# Reading a nanobody interface with a MoaD/ThiS family protein

Target, a MoaD/ThiS family protein from a Syntrophomonadaceae bacterium: MQYCDKKEKDDGMQISYRALGELKQKMNPAEGVIKTEDQLDVETLLGILGINRKDLVIMVNDHKADVGDLLRDGDRVVIIPFVVGG

Starting binder, a 125-residue nanobody: QVQLVESGGGSVQAGGSLRLSCAASGNIDSLLIMGWFRQGPGKEREGVASILTDDGRTYYTDSVKGRFTISQDNAKNTIYLQMNSLKPEDTAMYFCAGFDLALIIAGSDDLYHYWGRGTQVTVSS

Predicted starting complex, target first:
Amino acid sequence: MQYCDKKEKDDGMQISYRALGELKQKMNPAEGVIKTEDQLDVETLLGILGINRKDLVIMVNDHKADVGDLLRDGDRVVIIPFVVGG
Amino acid sequence: QVQLVESGGGSVQAGGSLRLSCAASGNIDSLLIMGWFRQGPGKEREGVASILTDDGRTYYTDSVKGRFTISQDNAKNTIYLQMNSLKPEDTAMYFCAGFDLALIIAGSDDLYHYWGRGTQVTVSS
């Protein structure tokens, strides 16, 4: 038996996201998957999605995250606008 | 299950001040955002101010900036709305609302899951 535990060729990293509140109406699509070969943090993800607001709460895998936090393959991100009115 | 109870409403002359309180009880550890909404006569309910319970960040609707301040106590189970320089157009029923992180984790797309019954604020000329 070979000892080699070969990992499938890495297509990079996949991050799933879901935007809530008014973001659902302004984003197309408001949920989806981002694929990248590069290291990705929360701030860069927001940039890819076209989101440049500072009034957000970001959840990664059910934990509140900071903009500098690194993302890992398979991470689930929820983007929550911290907004007073509708 | 969370309960929100407002207090501090009343009548005041224009230019005066009032302080509203909202006490949260029950399973409140997952309340991430709390806020104040208001509904004036013949108007739709609108947001007034909100606060992140864990780090204290706040946001205000433009019409109250500089006059109203949202805050929370050290135990983070009560929020306040300090209302200064009150105007007749601030007359409304004021509601406390809460955003439950546990419901978001469970898949809810709804914002603000819990609401108080409201407290009336009346500002006379």

The site spans the target's strand residues R18, L56, V57, M59, V78, I80 and P81, helix residue K24, and loop residues L20, G21, K54, D55, D62, K64 and F82 to G85. All structures and binding effects here come from prediction, not from laboratory experiments.

Numbering runs sequentially along each chain rather than by an antibody scheme. Replacements are always in the binder, and each variant is compared with the parent, the best design so far.

## Variant 1

Problem: S50 and I51 in CDR2 graze target F82, while F99 and L101 in CDR3 rest on target I80 and M59, respectively. If the parent acquires S50R/I51L/F99Y/L101I, which way does predicted binding move?

Solution: Downward, most likely. R50 settles against target F82, L51 has no lasting contact, and Y99 and I101 keep the same partners. The binder's R57 loses its hydrogen bonds to the backbone of target K54 and L56, perhaps crowded by the new arginine.

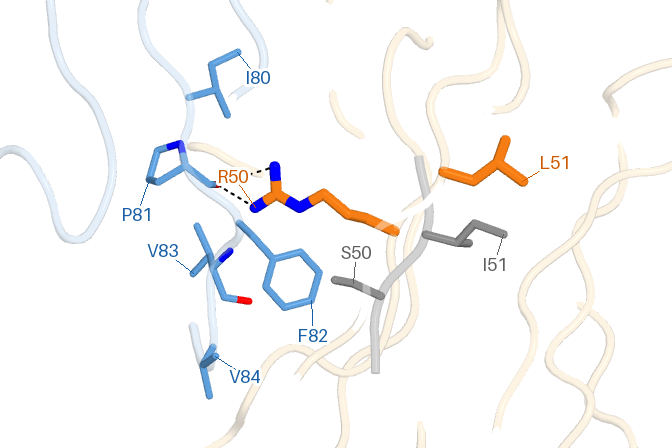
S50R/I51L near target I80 to V84, with old side chains gray, new ones orange and target residues blue. Only one of the repeated predictions is pictured each time, with dashes for its possible hydrogen bonds; the discussion ignores those that don't recur across predictions.

## Variant 2

Problem: In CDR3, I104 lies against target L20 and hydrogen-bonds through its backbone to target R18, while Y112 brushes target V83. Does I104S/Y112F reduce predicted binding?

Solution: No, binding holds, and the parent stays. S104 keeps the backbone bond, which needs no particular side chain, and F112 has no steady partner. The binder's F99 now reaches target L20, possibly covering for the missing isoleucine.

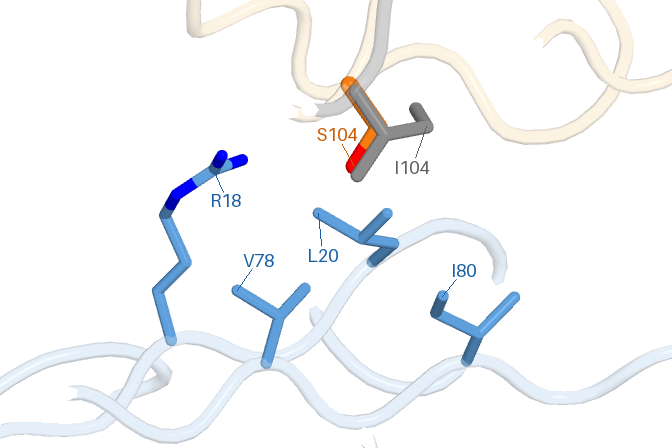
I104S with target R18, L20, V78 and I80.

## Variant 3

Problem: The binder's D54 and D55 in CDR2 form salt bridges with target K64, while T58 and Y112 skim target F82 and V83. Is predicted binding lost with D54E/D55P/T58D/Y112S?

Solution: Yes, it declines, and no reliable bound arrangement emerges. Proline removes a charge and restricts the backbone, which may spoil the loop's approach to the lysine, but any of the replacements could contribute.

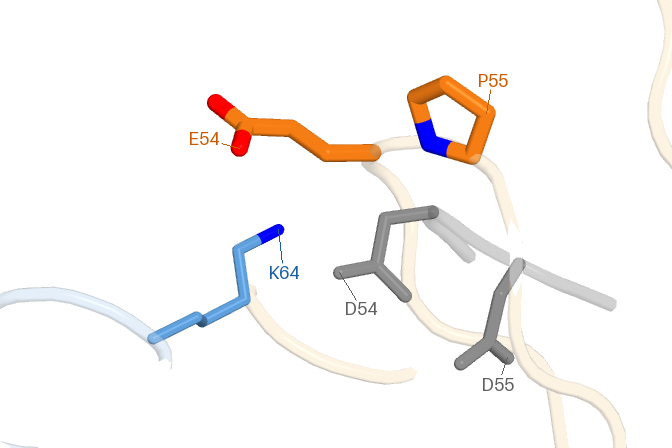
D54E/D55P beside target K64.

## Variant 4

Problem: L32 in CDR1 contacts target V57. In CDR2, R57, Y59 and, faintly, T58 touch target F82; R57 also bonds to the target backbone and sits near the similarly charged target K64. Could L32I/R57M/T58H/Y59Q cost the binder some of its predicted grip?

Solution: No, the grip stays about as before. I32 only grazes target M59, while the binder's M57, Q59 and, faintly, H58 still meet target F82. Relief of charge repulsion may offset the lost hydrogen bonds.

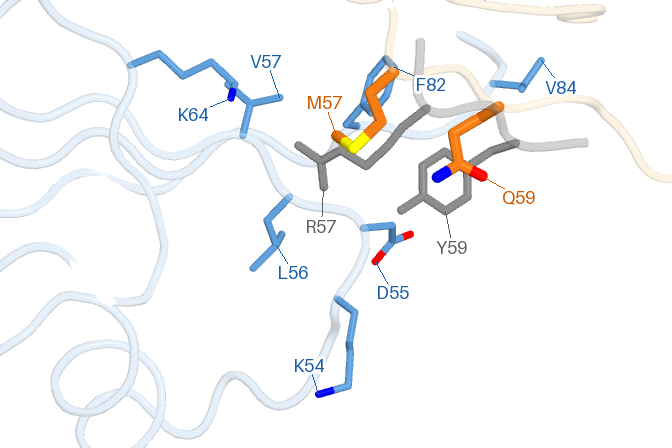
R57M/Y59Q with target K54 to V57, K64 and F82.

## Variant 5

Problem: Y59 leans on target F82, and the backbone of S108 in CDR3 bonds to target R18. Would you expect Y59L/S108D to push affinity up or down?

Solution: Neither direction, the prediction suggests. L59 covers target F82 and V83, but D108 hardly meets target R18 despite their opposite charges, and R57 loses its bonds to the target backbone. Gains and losses may cancel, and the starting design remains the parent.

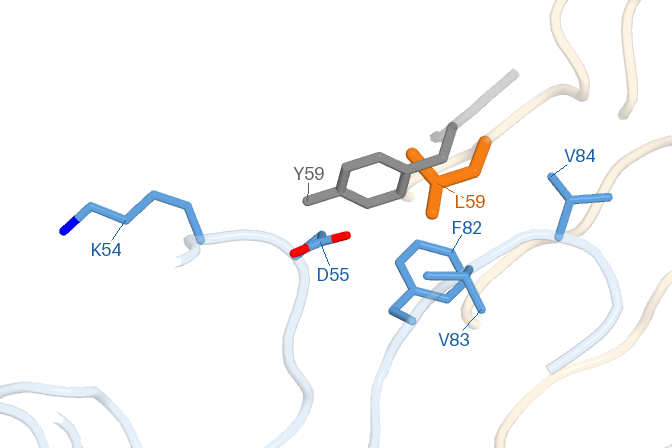
Y59L with target K54, D55 and F82 to V84.

## Variant 6

Problem: The binder's Y59 rests on target F82, and its L101 on target M59. What is the net effect on predicted binding of Y59M/L101Y?

Solution: A net gain, making this the new parent. The binder's M59 still meets target F82. Y101 spreads across target M59, D62 and I80 and hydrogen-bonds to D62. A ring with a polar tip plausibly suits this greasy patch with an acidic edge, although the replacements are not tested separately.

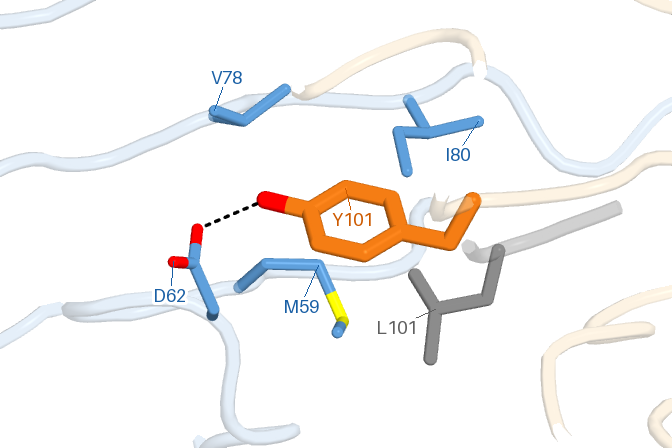
L101Y with target M59, D62, V78 and I80.

## Variant 7

Problem: The binder's D55 pairs with target K64, its M59 touches target F82, Y101 spans the patch beside target D62, and L111 lies on target L20 and G21. Supposing the parent takes on D55E/M59W/Y101H/L111N, where does predicted binding go?

Solution: Most likely downward. E55 keeps the salt bridge, W59 adds target D55 and V83, and the binder's D110 engages target G21 and K24. However, H101 retains only target M59, and N111 merely brushes target V84. The lost packing and hydrogen bond probably outweigh the additions.

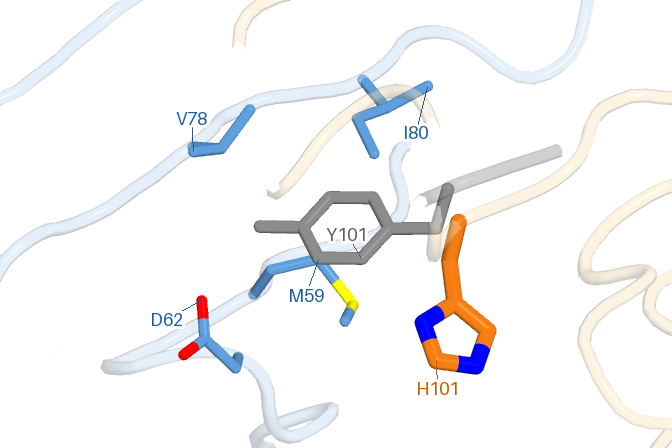
Y101H with target M59, D62, V78 and I80.

## Variant 8

Problem: The binder's D55 forms a salt bridge with target K64, and F99 sits against target I80. Does D55E/F99Y weaken predicted binding?

Solution: Yes, it weakens it. Both new residues keep those contacts, yet the nearby Y101 lets go of target D62 and I80. That indirect loss is the likely cost, and it cannot be assigned to either replacement.

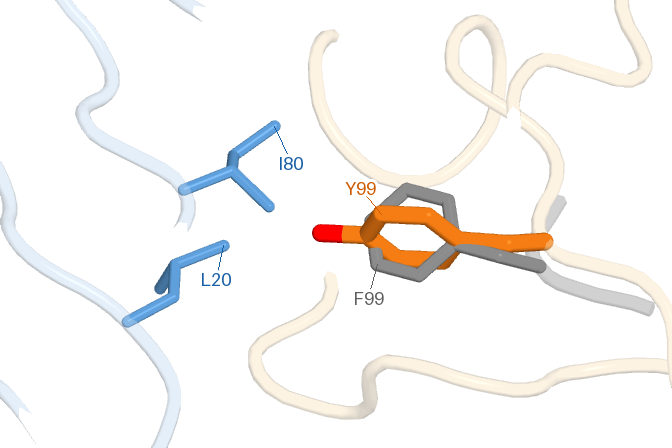
F99Y with target L20 and I80.

## Variant 9

Problem: L52 in CDR2 contacts target V57 and F82, and F99 contacts target I80. The backbone of S108 bonds to target R18, and Y112 grazes target V83. Is predicted binding lost with L52P/F99Y/S108G/Y112F?

Solution: No, it is gained, and this variant becomes the parent. P52 and Y99 keep their predecessors' partners, while G108 and F112 have none that persist. Bonds to target R18 disappear, but L32 gains packing on target V57 and M59, and S50 bonds to the backbone of target F82. Proline may shape CDR2 for a closer fit, though the credit belongs to the group.

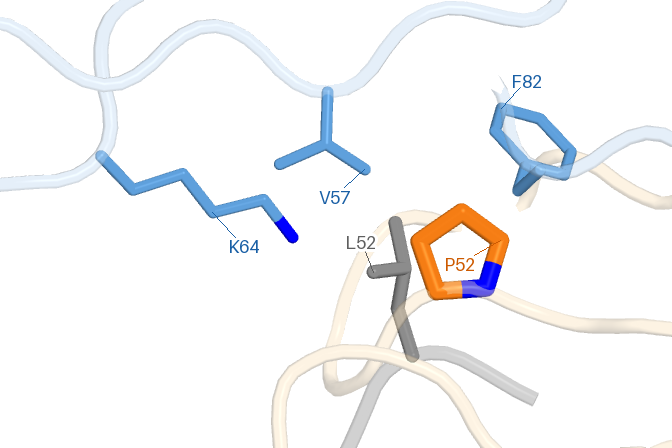
L52P with target V57, K64 and F82.

## Variant 10

Problem: D29 in CDR1 has no stable contact, and the binder's D55 pairs with target K64. Could D29S/D55E loosen the predicted grip?

Solution: No, the grip tightens, and both replacements pass into the new parent. S29 remains unengaged and E55 keeps the salt bridge, so the contacts do not explain the gain. Since D55E also appears in weaker variants, glutamate is not clearly superior.

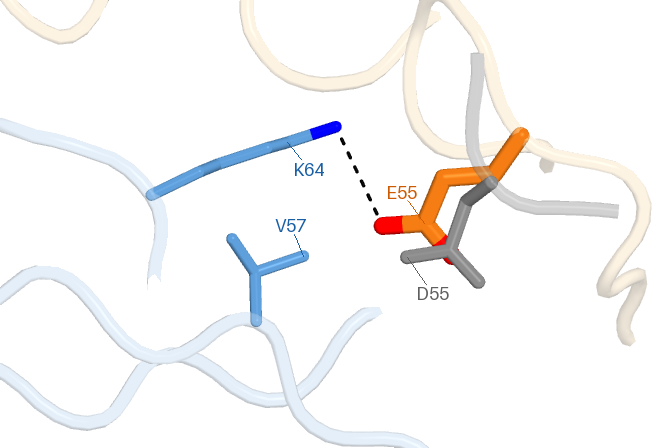
D55E with target V57 and K64.

## Variant 11

Problem: P52 rests on target V57 and F82. Y101 covers target M59, D62, V78 and I80, with a hydrogen bond to D62. In your view, does P52L/Y101L push predicted affinity up or down?

Solution: Down, by a large margin. L52 keeps the same partners, but L101 reaches only target M59, and the binder's L32 and I33 slip off target V57. Leucine offers neither tyrosine's reach nor its hydroxyl, a likely cause, though losing the proline may matter too.

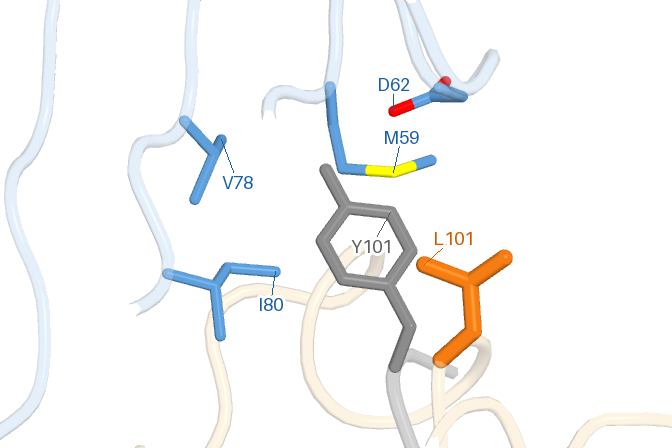
Y101L with target M59, D62, V78 and I80.

## Variant 12

Problem: R57 bonds to the backbone of target K54 and L56 and lies on target F82, which T58 skims. I104 brushes target R18 and L20, and I105 contacts target D62. What net effect on binding is expected from R57I/T58L/I104L/I105N?

Solution: A large predicted loss. L104 packs more fully and N105 bonds to target R18, but I57 scarcely touches the target and L58 has no steady contact. P52 also leaves target V57, and E55 loses target K64. Since variant 4 tolerates losing the arginine, wider disruption of CDR2 is the likelier explanation.

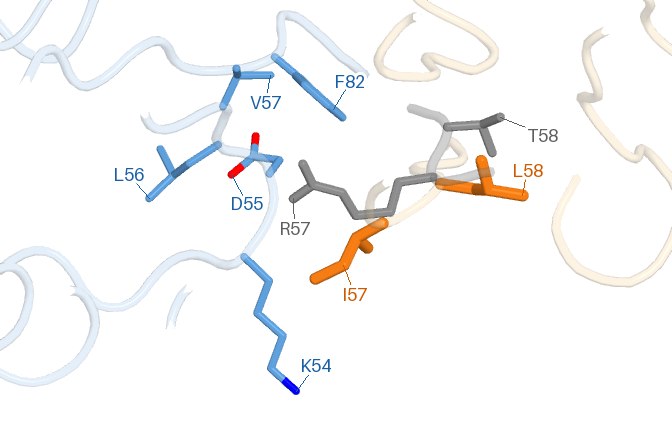
R57I/T58L with target K54 to V57 and F82.

## Variant 13

Problem: L32 contacts target V57 and M59. D110 in CDR3 lies on target L20, bonds to the backbone of target G21 and pairs with target K24. Were the parent to acquire L32I/D110F, which way would predicted binding move?

Solution: Probably downward. I32 shifts to target K64, while F110 lies against target L20, G21 and I80 without any polar bond. The added packing seemingly cannot replace the carboxylate, though the shift in CDR1 may also cost something.

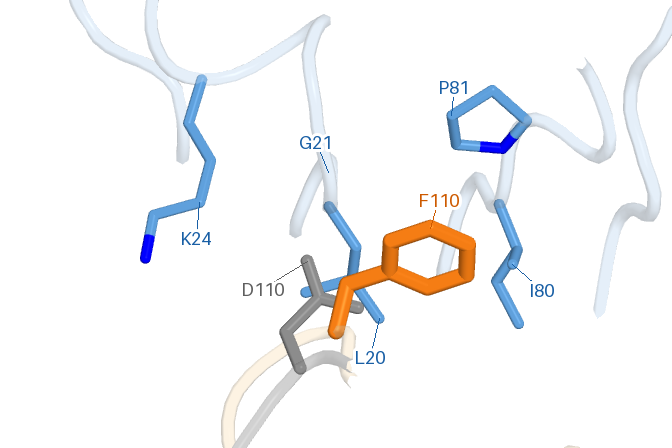
D110F with target L20, G21, K24, I80 and P81.

## Variant 14

Problem: I105 rests on target D62, and D110 engages target L20, G21 and K24. Does I105V/D110N reduce predicted binding?

Solution: Yes, it does. The shorter V105 has no lasting contact, and N110 only brushes target G21. Asparagine resembles aspartate in shape but is neutral, which suggests that charge matters here, although I105V may share the blame.

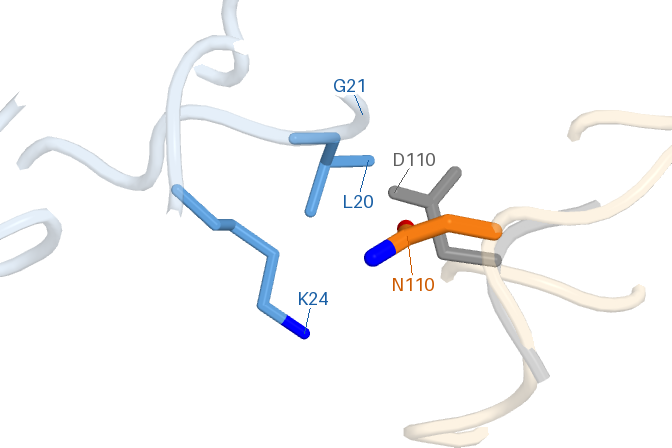
D110N with target L20, G21 and K24.

## Variant 15

Problem: I33 in CDR1 contacts target V57 and F82, E55 pairs with target K64, T58 grazes target F82, and Y101 fills the patch beside target D62. Is predicted binding lost with I33Y/E55Q/T58Y/Y101R?

Solution: Yes, it declines sharply, and the binder has no trustworthy placement. Added bulk, a neutralized acid and a positive charge on a largely hydrophobic patch are all plausible causes.

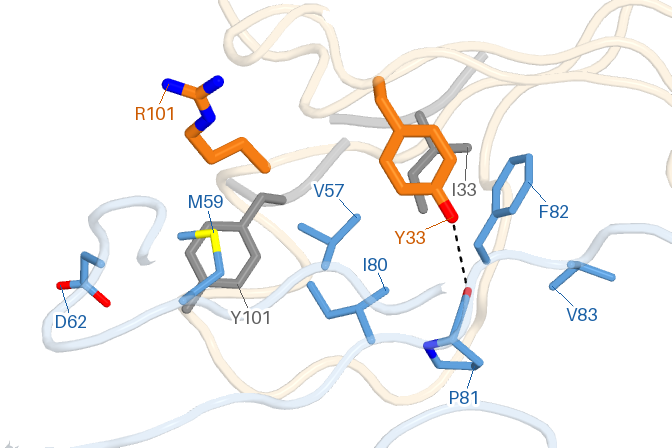
I33Y/Y101R with target V57, M59, D62 and I80 to V83.

## Variant 16

Problem: S50 hydrogen-bonds to the backbone of target F82, and Y99 sits on target I80. Could S50P/Y99V cost the binder some predicted grip?

Solution: Yes, the grip loosens greatly, leaving no dependable model of the complex. Proline lacks serine's hydroxyl and may distort the strand, while valine probably falls short of target I80.

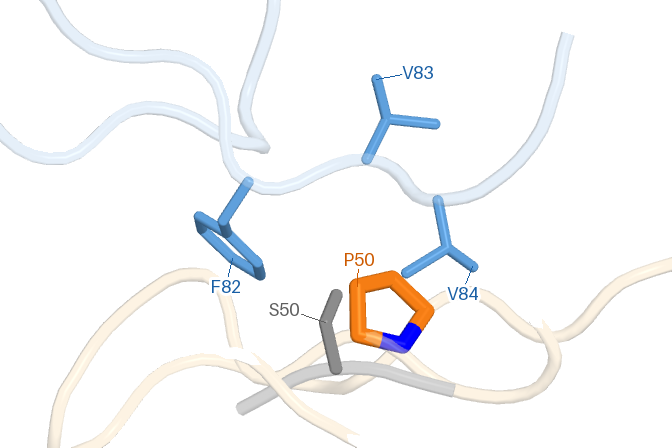
S50P, laid onto the parent's pose, with target F82, V83 and V84.

## What this target wants from a binder

The best design is variant 10, which carries D29S/L52P/D55E/Y59M/F99Y/L101Y/S108G/Y112F. It is predicted to bind far better than the start, with a confidently modelled interface.

Final sequence: QVQLVESGGGSVQAGGSLRLSCAASGNISSLLIMGWFRQGPGKEREGVASIPTDEGRTMYTDSVKGRFTISQDNAKNTIYLQMNSLKPEDTAMYFCAGYDYALIIAGGDDLFHYWGRGTQVTVSS

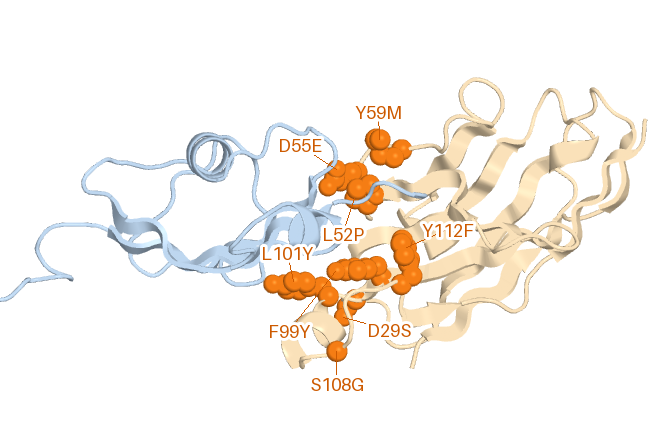
The final complex, with the target pale blue, the binder pale orange and side chains that differ from the start as orange spheres.

The predictions favor a hydrophobic centre with polar anchors around it. The binder's L32, I33, P52 and M59 cover the surface around target V57 and F82. An aromatic ring at binder position 99 meets target I80, and tyrosine at 101 combines broad packing with a hydrogen bond to target D62, which I105 also touches. Acids at binder positions 55 and 110 answer target K64 and K24, while S50 and R57 bond to the target backbone. Binder positions 104, 108 and 112 appear more forgiving.

The predictions discourage replacing Y101, removing either acid, shrinking position 99, or putting proline or arginine at 50. Because every variant combines replacements, these preferences remain inferences, and a replacement that keeps its own contacts can still accompany the loss of a neighbour's.